# A nanobody against the Pcc1 strand edge and helix

The surface this nanobody covers has two neighboring parts: an exposed β-strand edge that runs into a short loop, and the side of a helix. Both belong to the transcription factor Pcc1 from unclassified Candidatus Heimdallarchaeota.

Target sequence: MISHESSFKMVIECKNSEIAQIISKSLEPENKQVDKNTTISMQVEDHKLIVQLESSSSVSTIRNTIDDIISTISTVESVYKSVKS

Starting nanobody: QVQLQESGGGLVQAGGSLRLSCAASEHLSSLGTLGWFRQAPGKEREFVAAILTVVDSTYYADSVKGRFTISRDNAKRTQYLQMSSLKPEDTAVYYCAAKEVISLDPERLNYAYWGQGTQVTVSS

A model of the two together, with the target as the first chain:
Amino acid sequence: MISHESSFKMVIECKNSEIAQIISKSLEPENKQVDKNTTISMQVEDHKLIVQLESSSSVSTIRNTIDDIISTISTVESVYKSVKS
Amino acid sequence: QVQLQESGGGLVQAGGSLRLSCAASEHLSSLGTLGWFRQAPGKEREFVAAILTVVDSTYYADSVKGRFTISRDNAKRTQYLQMSSLKPEDTAVYYCAAKEVISLDPERLNYAYWGQGTQVTVSS
Repeated sequence: MISHESSFKMVIECKNSEIAQIISKSLEPENKQVDKNTTISMQVEDHKLIVQLESSSSVSTIRNTIDDIISTISTVESVYKSVKS
Repeated sequence: QVQLQESGGGLVQAGGSLRLSCAASEHLSSLGTLGWFRQAPGKEREFVAAILTVVDSTYYADSVKGRFTISRDNAKRTQYLQMSSLKPEDTAVYYCAAKEVISLDPERLNYAYWGQGTQVTVSS
């Protein structure tokens, strides 16, 4: 059986580079809840977080993973903003 | 090359409601962030609302929270702005906008695609 592998790139625009860096660091640990067939890497360019996924999972599973990541990122950004204020 | 077209503007009495529509020439899935902005005469274009296409997260300017609702219909390639409890201060040209990136800072004016605008006039 030959597994299908997909790669996907998306760009997430944050309020500033400090927040983008904090989010990237917060998501680097193995605390990410992705399935075994998925690898996620994150890079920061200015205020943008670049997310790259490689996965042999289905497209719908990949989309659900992306949705969870974006939701988590939004939550972290909100908490960071409230602490700094 | 995404083209956006607004409709639904007009004259409405204070306290009234109006729904704006924005049709896109391409699938909404190719756009990460959809937004609405407005511009009153002599003022800068200001943020009203945004929705992220992947997760349906919504954002609103403080001045419209609780009165306006942004939504979308992927099958119709259309986003909507439902406006309620309208005030004379809401009088402006309303623009829909879109950009490819998923933005957690959707208030920025760095959108790649803009509609032509639709006039909303709220009389007292």

Numbering is sequential along each chain and follows no antibody scheme. Every structure and binding effect here comes from computation, and none is measured.

At the start, the binder's CDR3 pairs with the target strand through backbone hydrogen bonds at V11 and E13, while CDR2 rests against the helix near target I70. Each candidate is a set of binder mutations compared with the parent sequence, the best design so far. Its mutations are carried forward only if it is predicted to improve on that parent.

## The helix face and the strand edge

The first candidate combines V55F, T58Q and V101L, and in a word, the prediction is worse. At binder position 55, the ring keeps target I70 but trades D67 for S71 and S74. Q58 gains a backbone hydrogen bond to target K81, and L101 touches target V11 and E13 as valine does. These contacts do not explain the loss.

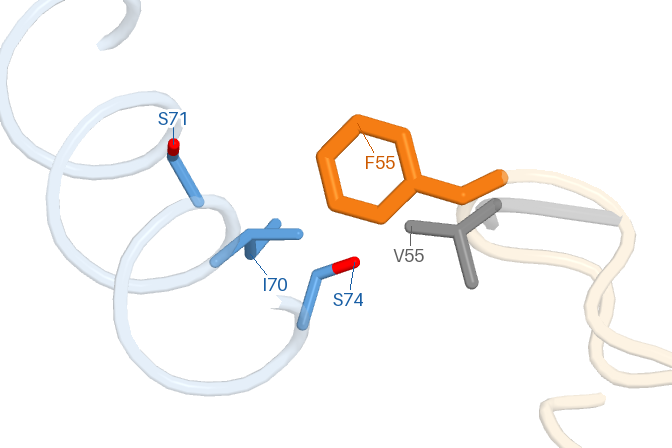
V55F near target I70, S71 and S74, with the old binder laid onto the new pose; close-ups show old side chains in gray, new ones in orange and target residues in blue. Throughout, dashed lines are the polar contacts of just the one model drawn; the discussion ignores those that don't recur across predictions.

In the calculations, I102V, L104A and D105P are predicted to weaken binding greatly. The complex has no reliable arrangement. In the parent, binder I102 and L104 pair with the strand and cover target I12, while D105 meets target K15. Smaller side chains may leave hydrophobic surface uncovered, and proline may distort the loop.

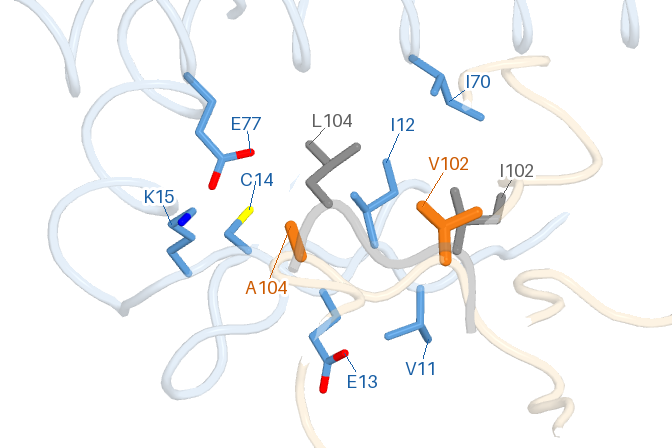
L104A and I102V laid onto the earlier pose, near target V11, I12, E13 and I70.

Introduced into the parent sequence, V54H, Y59L and S103E produce a large predicted loss. The binder's placement becomes uncertain. Its V54 normally lies against target I70, and S103 hydrogen-bonds to target E13; Y59 has no steady contact here. Glutamate at 103 plausibly replaces that bond with charge repulsion.

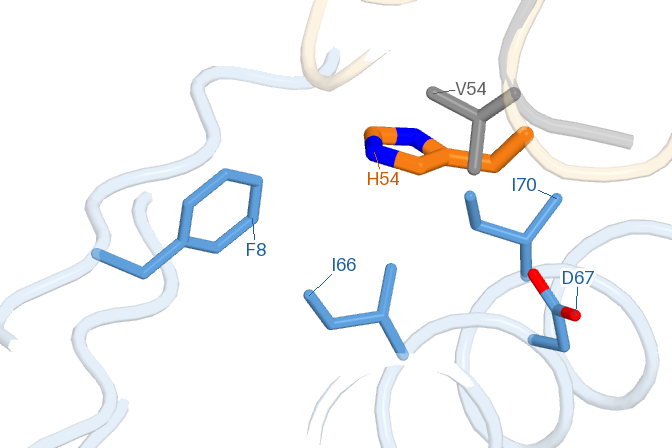
V54H near target F8, I66, D67 and I70.

As for V55F, I102L and N110E, the binder is predicted to end up binding better. F55 now lies against target I73, S74 and E77, a broad patch that may suit a flat ring. L102 keeps its backbone bonds but loses target I12 and I70, and E110 gives up asparagine's hydrogen bond to target E13. Binder R108 gains contact with target E13 and H47. This becomes the parent sequence, although V55F cannot take sole credit, having also appeared in the first candidate.

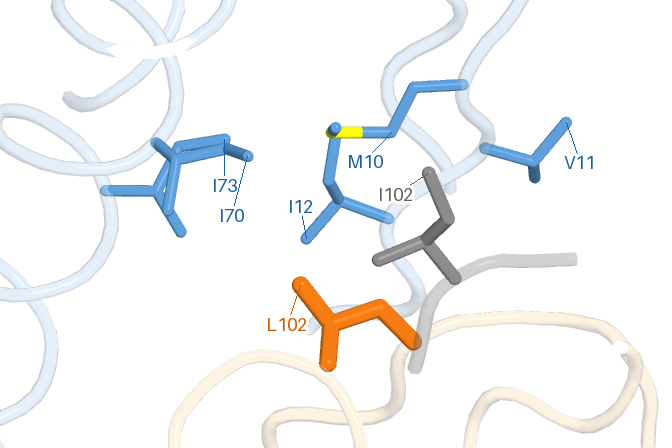
I102L near target M10, V11, I12, I70 and I73.

Against this target, the G32Y, V101L and L102I variant is a better predicted binder than its parent. The longer L101 reaches target E13 as well as V11, and the restored I102 touches target M10. Y32 makes no steady contact, but binder L31 now meets target F8 and M10. Wider hydrophobic coverage of the strand may account for the gain, and all three mutations are carried forward.

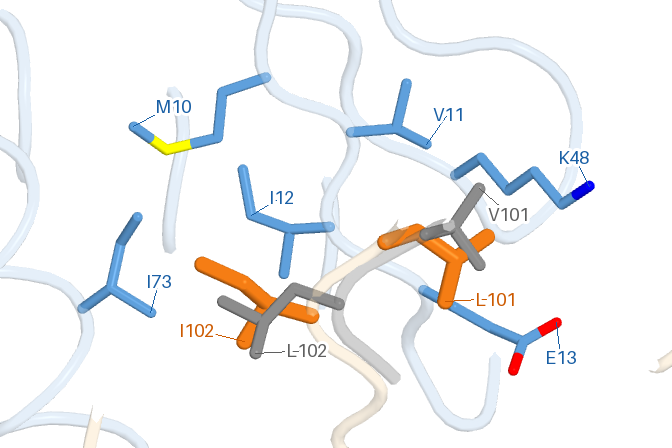
L102I and V101L near target M10, V11, I12 and E13.

## CDR3 and the loop beyond the strand

Here is how the Y59F, S103A and L104I variant fares: its predicted binding is far worse. No dependable complex emerges. In the current parent, binder Y59 and S103 hydrogen-bond to target E77 and E13, respectively, and both mutations remove a hydroxyl. L104 bridges target I12, E77 and Y80, where isoleucine's earlier branch may fit poorly.

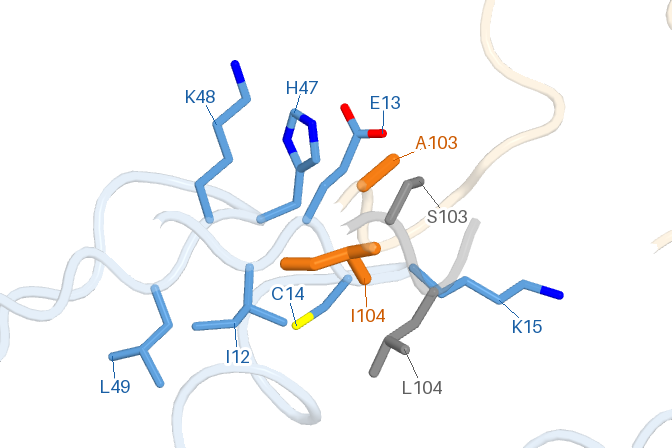
L104I and S103A laid onto the earlier pose, near target I12, E13, C14 and K15.

Summed up briefly, the prediction for F55H, S103R and D105E is much worse. The binder finds no settled position. Its F55 otherwise covers target I70, I73, S74 and E77, which a more polar ring may do less well. Arginine could complement target E13 but may be too long for serine's place, and E105 lengthens the side chain beside target K15.

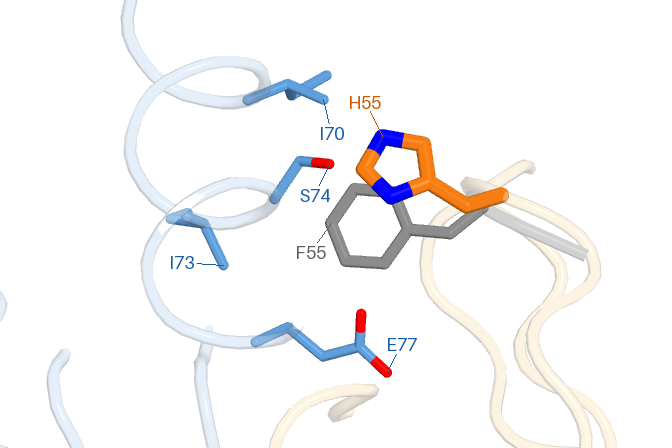
F55H laid onto the earlier pose, near target I70, I73, S74 and E77.

The modelling predicts that L31I, Y59H and D105V weaken binding. H59 preserves tyrosine's contacts with target E77 and K81, and V105 adds target E13 and C14 to K15. However, I31 loses target F8 and M10, and binder R108 no longer rests against E13 and H47. Those losses may outweigh the gains.

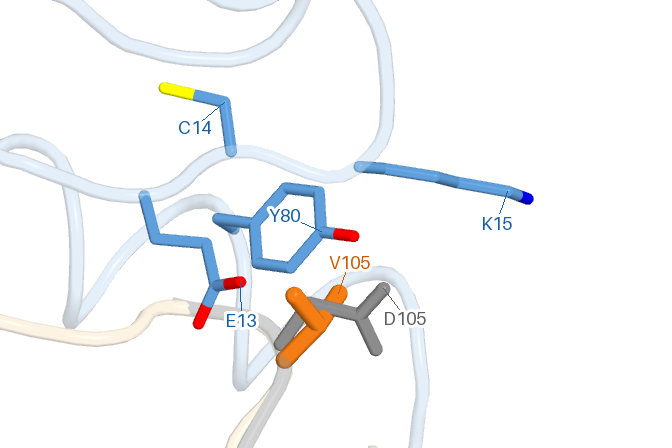
D105V near target E13, C14, K15 and Y80.

Placed in the parent sequence, L101H, L104H and R108E cause a steep drop in predicted binding. The complex is left ill-defined. Polar rings replace the binder leucines that cover target V11 and I12. R108, which hydrogen-bonds to the backbone of target K15, becomes an acid that cannot donate that bond and may repel target E13.

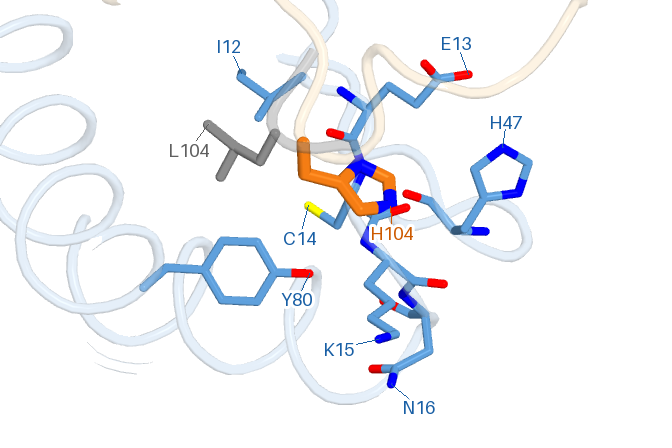
L104H laid onto the earlier pose, near target I12, E13, K15 and Y80.

## Where strand and helix meet

With S57D, T58N and L104Y, the binder is expected to end up binding far worse. Its position cannot be trusted. In the parent, binder S57 hydrogen-bonds to target E77 and K81, and T58 makes a backbone bond to K81. Aspartate may repel E77, while tyrosine may be too bulky for leucine's place between strand and helix.

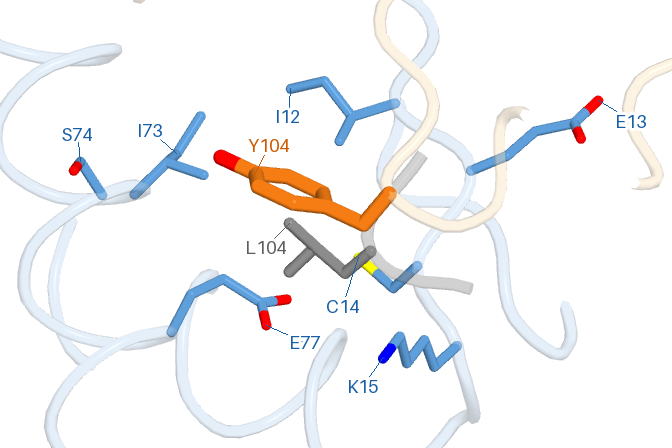
L104Y near target I12, E13, I73 and E77.

The Y59R, L101F and L104Q variant is a much poorer predicted binder than the parent sequence. No convincing fit appears. Arginine could pair with target E77, but it also brings positive charge toward K81, which binder Y59 normally touches. F101 adds bulk over target V11, and Q104 offers an amide where leucine meets nonpolar target I12.

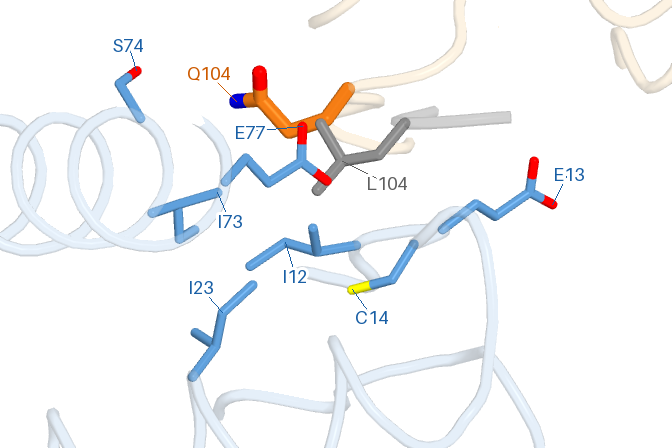
L104Q near target I12, I23, I73 and E77.

For L101W, L104V and D105E, the story is far weaker predicted binding. The model cannot place the binder reliably. Tryptophan may crowd target V11 and E13, and valine may be too short to bridge target I12 and Y80. E105 keeps the charge beside target K15 but changes its reach.

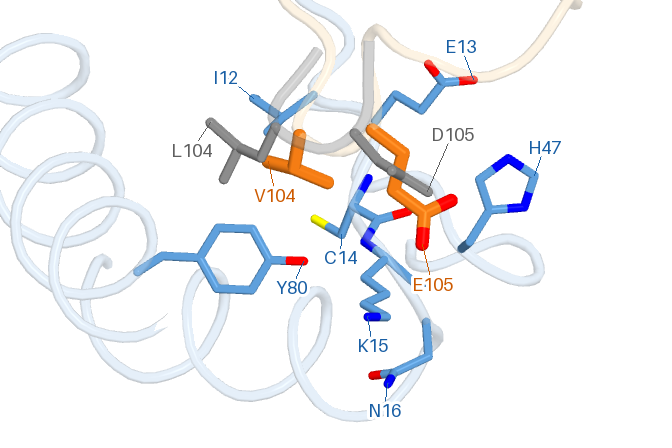
L104V and D105E laid onto the earlier pose, near target I12, E13, K15 and Y80.

## The outer face of the strand

One word covers the prediction for L28I, E100Q and L101T: worse. Binder positions 28 and 100 have no steady target contact before or after. T101 keeps target V11 and E13 and adds a hydrogen bond to E13. Yet binder L31 loses target F8 and M10, and R108 loses E13, so a new hydrogen bond need not mean a better interface.

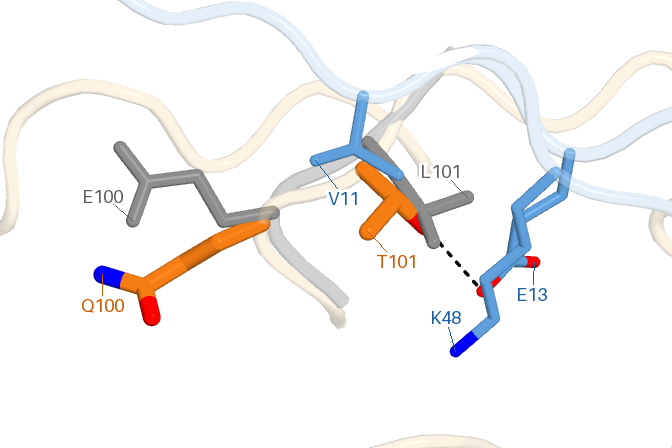
L101T and E100Q near target V11, E13 and K48.

Computationally, Y59H, L101K and R108K are predicted to weaken binding sharply. The binding arrangement is unresolved. H59 retains tyrosine's contacts in an earlier candidate, which shifts suspicion to the lysines. K101 puts a charge over target V11, and K108 may not reproduce arginine's contacts with target E13, K15 and H47.

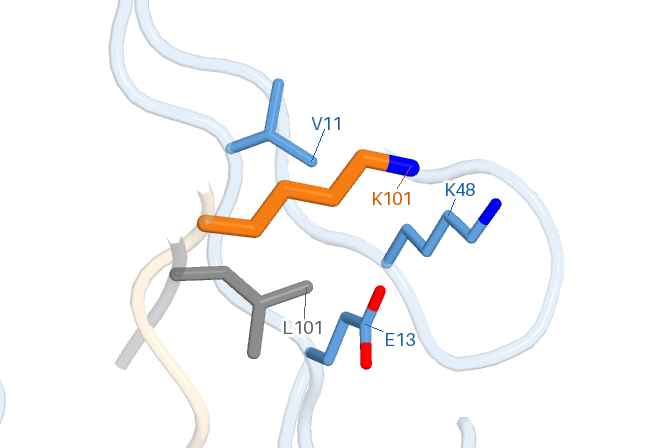
L101K near target V11, E13 and K48.

Added to the parent sequence, K99D, L101V and S103R bring a large loss in predicted binding. No stable placement is found. Valine at 101 works in earlier parents, so the other mutations are likelier causes. D99 turns the binder's salt bridge with target E13 into a meeting of like charges, and R103 removes the small hydroxyl that bonds to the same glutamate.

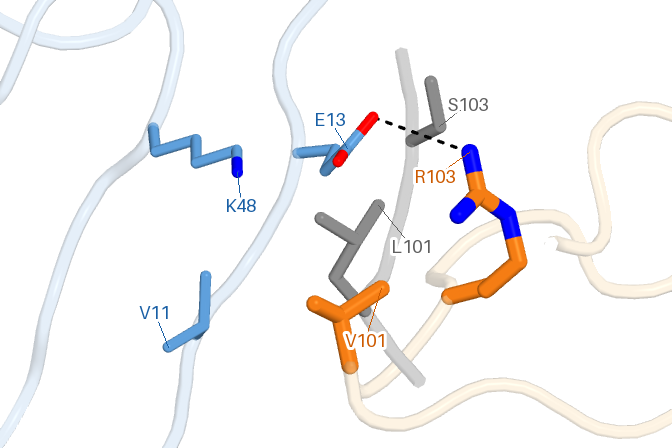
L101V and S103R near target V11, E13 and K48.

## CDR2 and the margins of the site

As for L31Y, S57G and L104Y, predicted binding ends up much weaker. The complex is too uncertain to read. Glycine removes the binder's side-chain bonds to target E77 and K81, and the tyrosines may crowd surfaces that leucines cover, at target F8 and M10 and around I12.

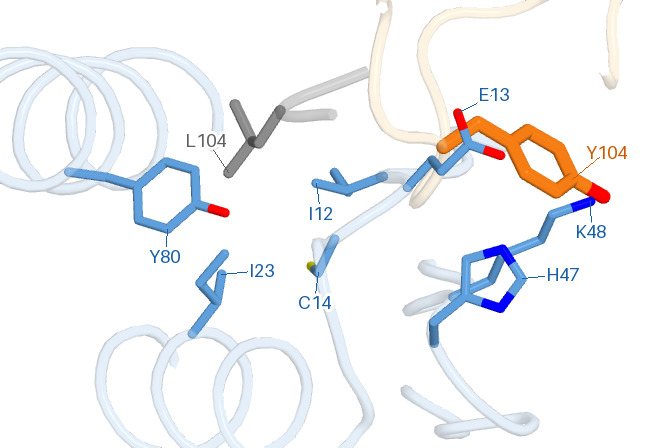
L104Y laid onto the earlier pose, near target I12, E13, I23 and Y80.

Relative to the parent sequence, the S57K, Y59K and L101H variant is a far worse predicted binder. It has no well-defined position. The lysines replace binder hydroxyls that bond to target E77, and although they complement its charge, they may repel neighboring K81. H101 again sets a polar ring over target V11.

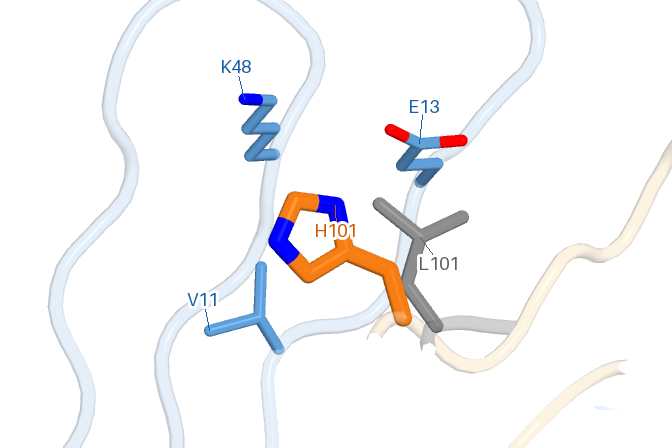
L101H near target V11, E13 and K48.

Here is the result for L52Q, F55T and S57W: predicted binding is far worse. The binder shifts, and its position 52 grazes target I70 instead of E77. T55 retains only I70 from phenylalanine's patch, while W57 touches target S74 and loses serine's hydrogen bonds. Binder L31 and T58 also lose their contacts, suggesting that CDR2 helps position the whole nanobody.

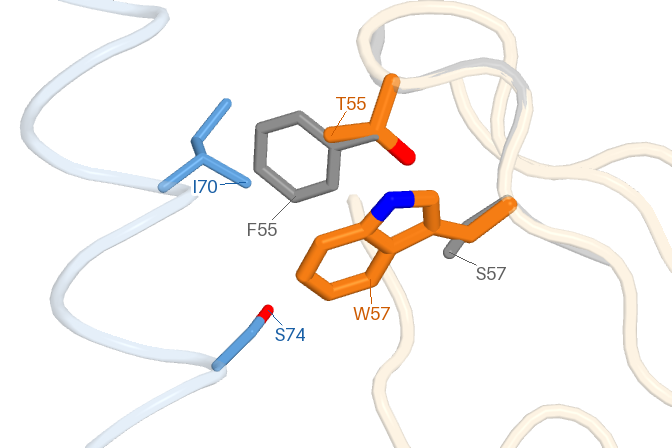
F55T and S57W near target I70 and S74, with the old binder laid onto the new pose.

## The whole interface

The best design is the fifth candidate, which differs from the start by G32Y, V55F, V101L and N110E. Its predicted binding is far better than the starting nanobody's, and its modelled interface is confident.

Final nanobody: QVQLQESGGGLVQAGGSLRLSCAASEHLSSLYTLGWFRQAPGKEREFVAAILTVFDSTYYADSVKGRFTISRDNAKRTQYLQMSSLKPEDTAVYYCAAKELISLDPERLEYAYWGQGTQVTVSS

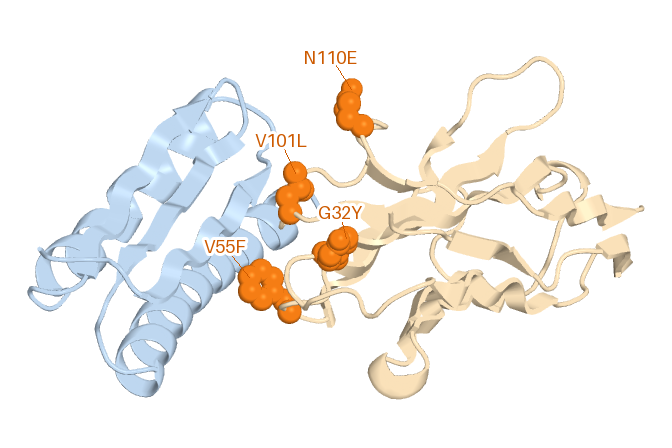
The final complex, with the target in pale blue, the binder in pale orange and side chains that differ from the start as orange spheres.

Because mutations always arrive in groups, individual preferences remain inferences. Along the strand, the predictions favor backbone pairing through binder positions 102 and 104, with medium-sized aliphatic side chains at L31, L101, I102 and L104. Every candidate that replaces L104 fares far worse, as does every one that replaces S103. Target E13 appears to want that small hydroxyl and the positive charges of K99 and R108, with D105 beside target K15. Binder E110 sits near E13 with the same charge, so its survival is no evidence that an acid helps there.

On the helix, the predictions favor hydrophobic V54 and F55 around target I70 and I73, and neutral hydrogen-bonding residues at binder 57 to 59 for target E77 and K81. They argue against large rings or charge at binder 101, acids at 99, 103 or 108, and trading the hydroxyls at 57 and 59 for charged side chains.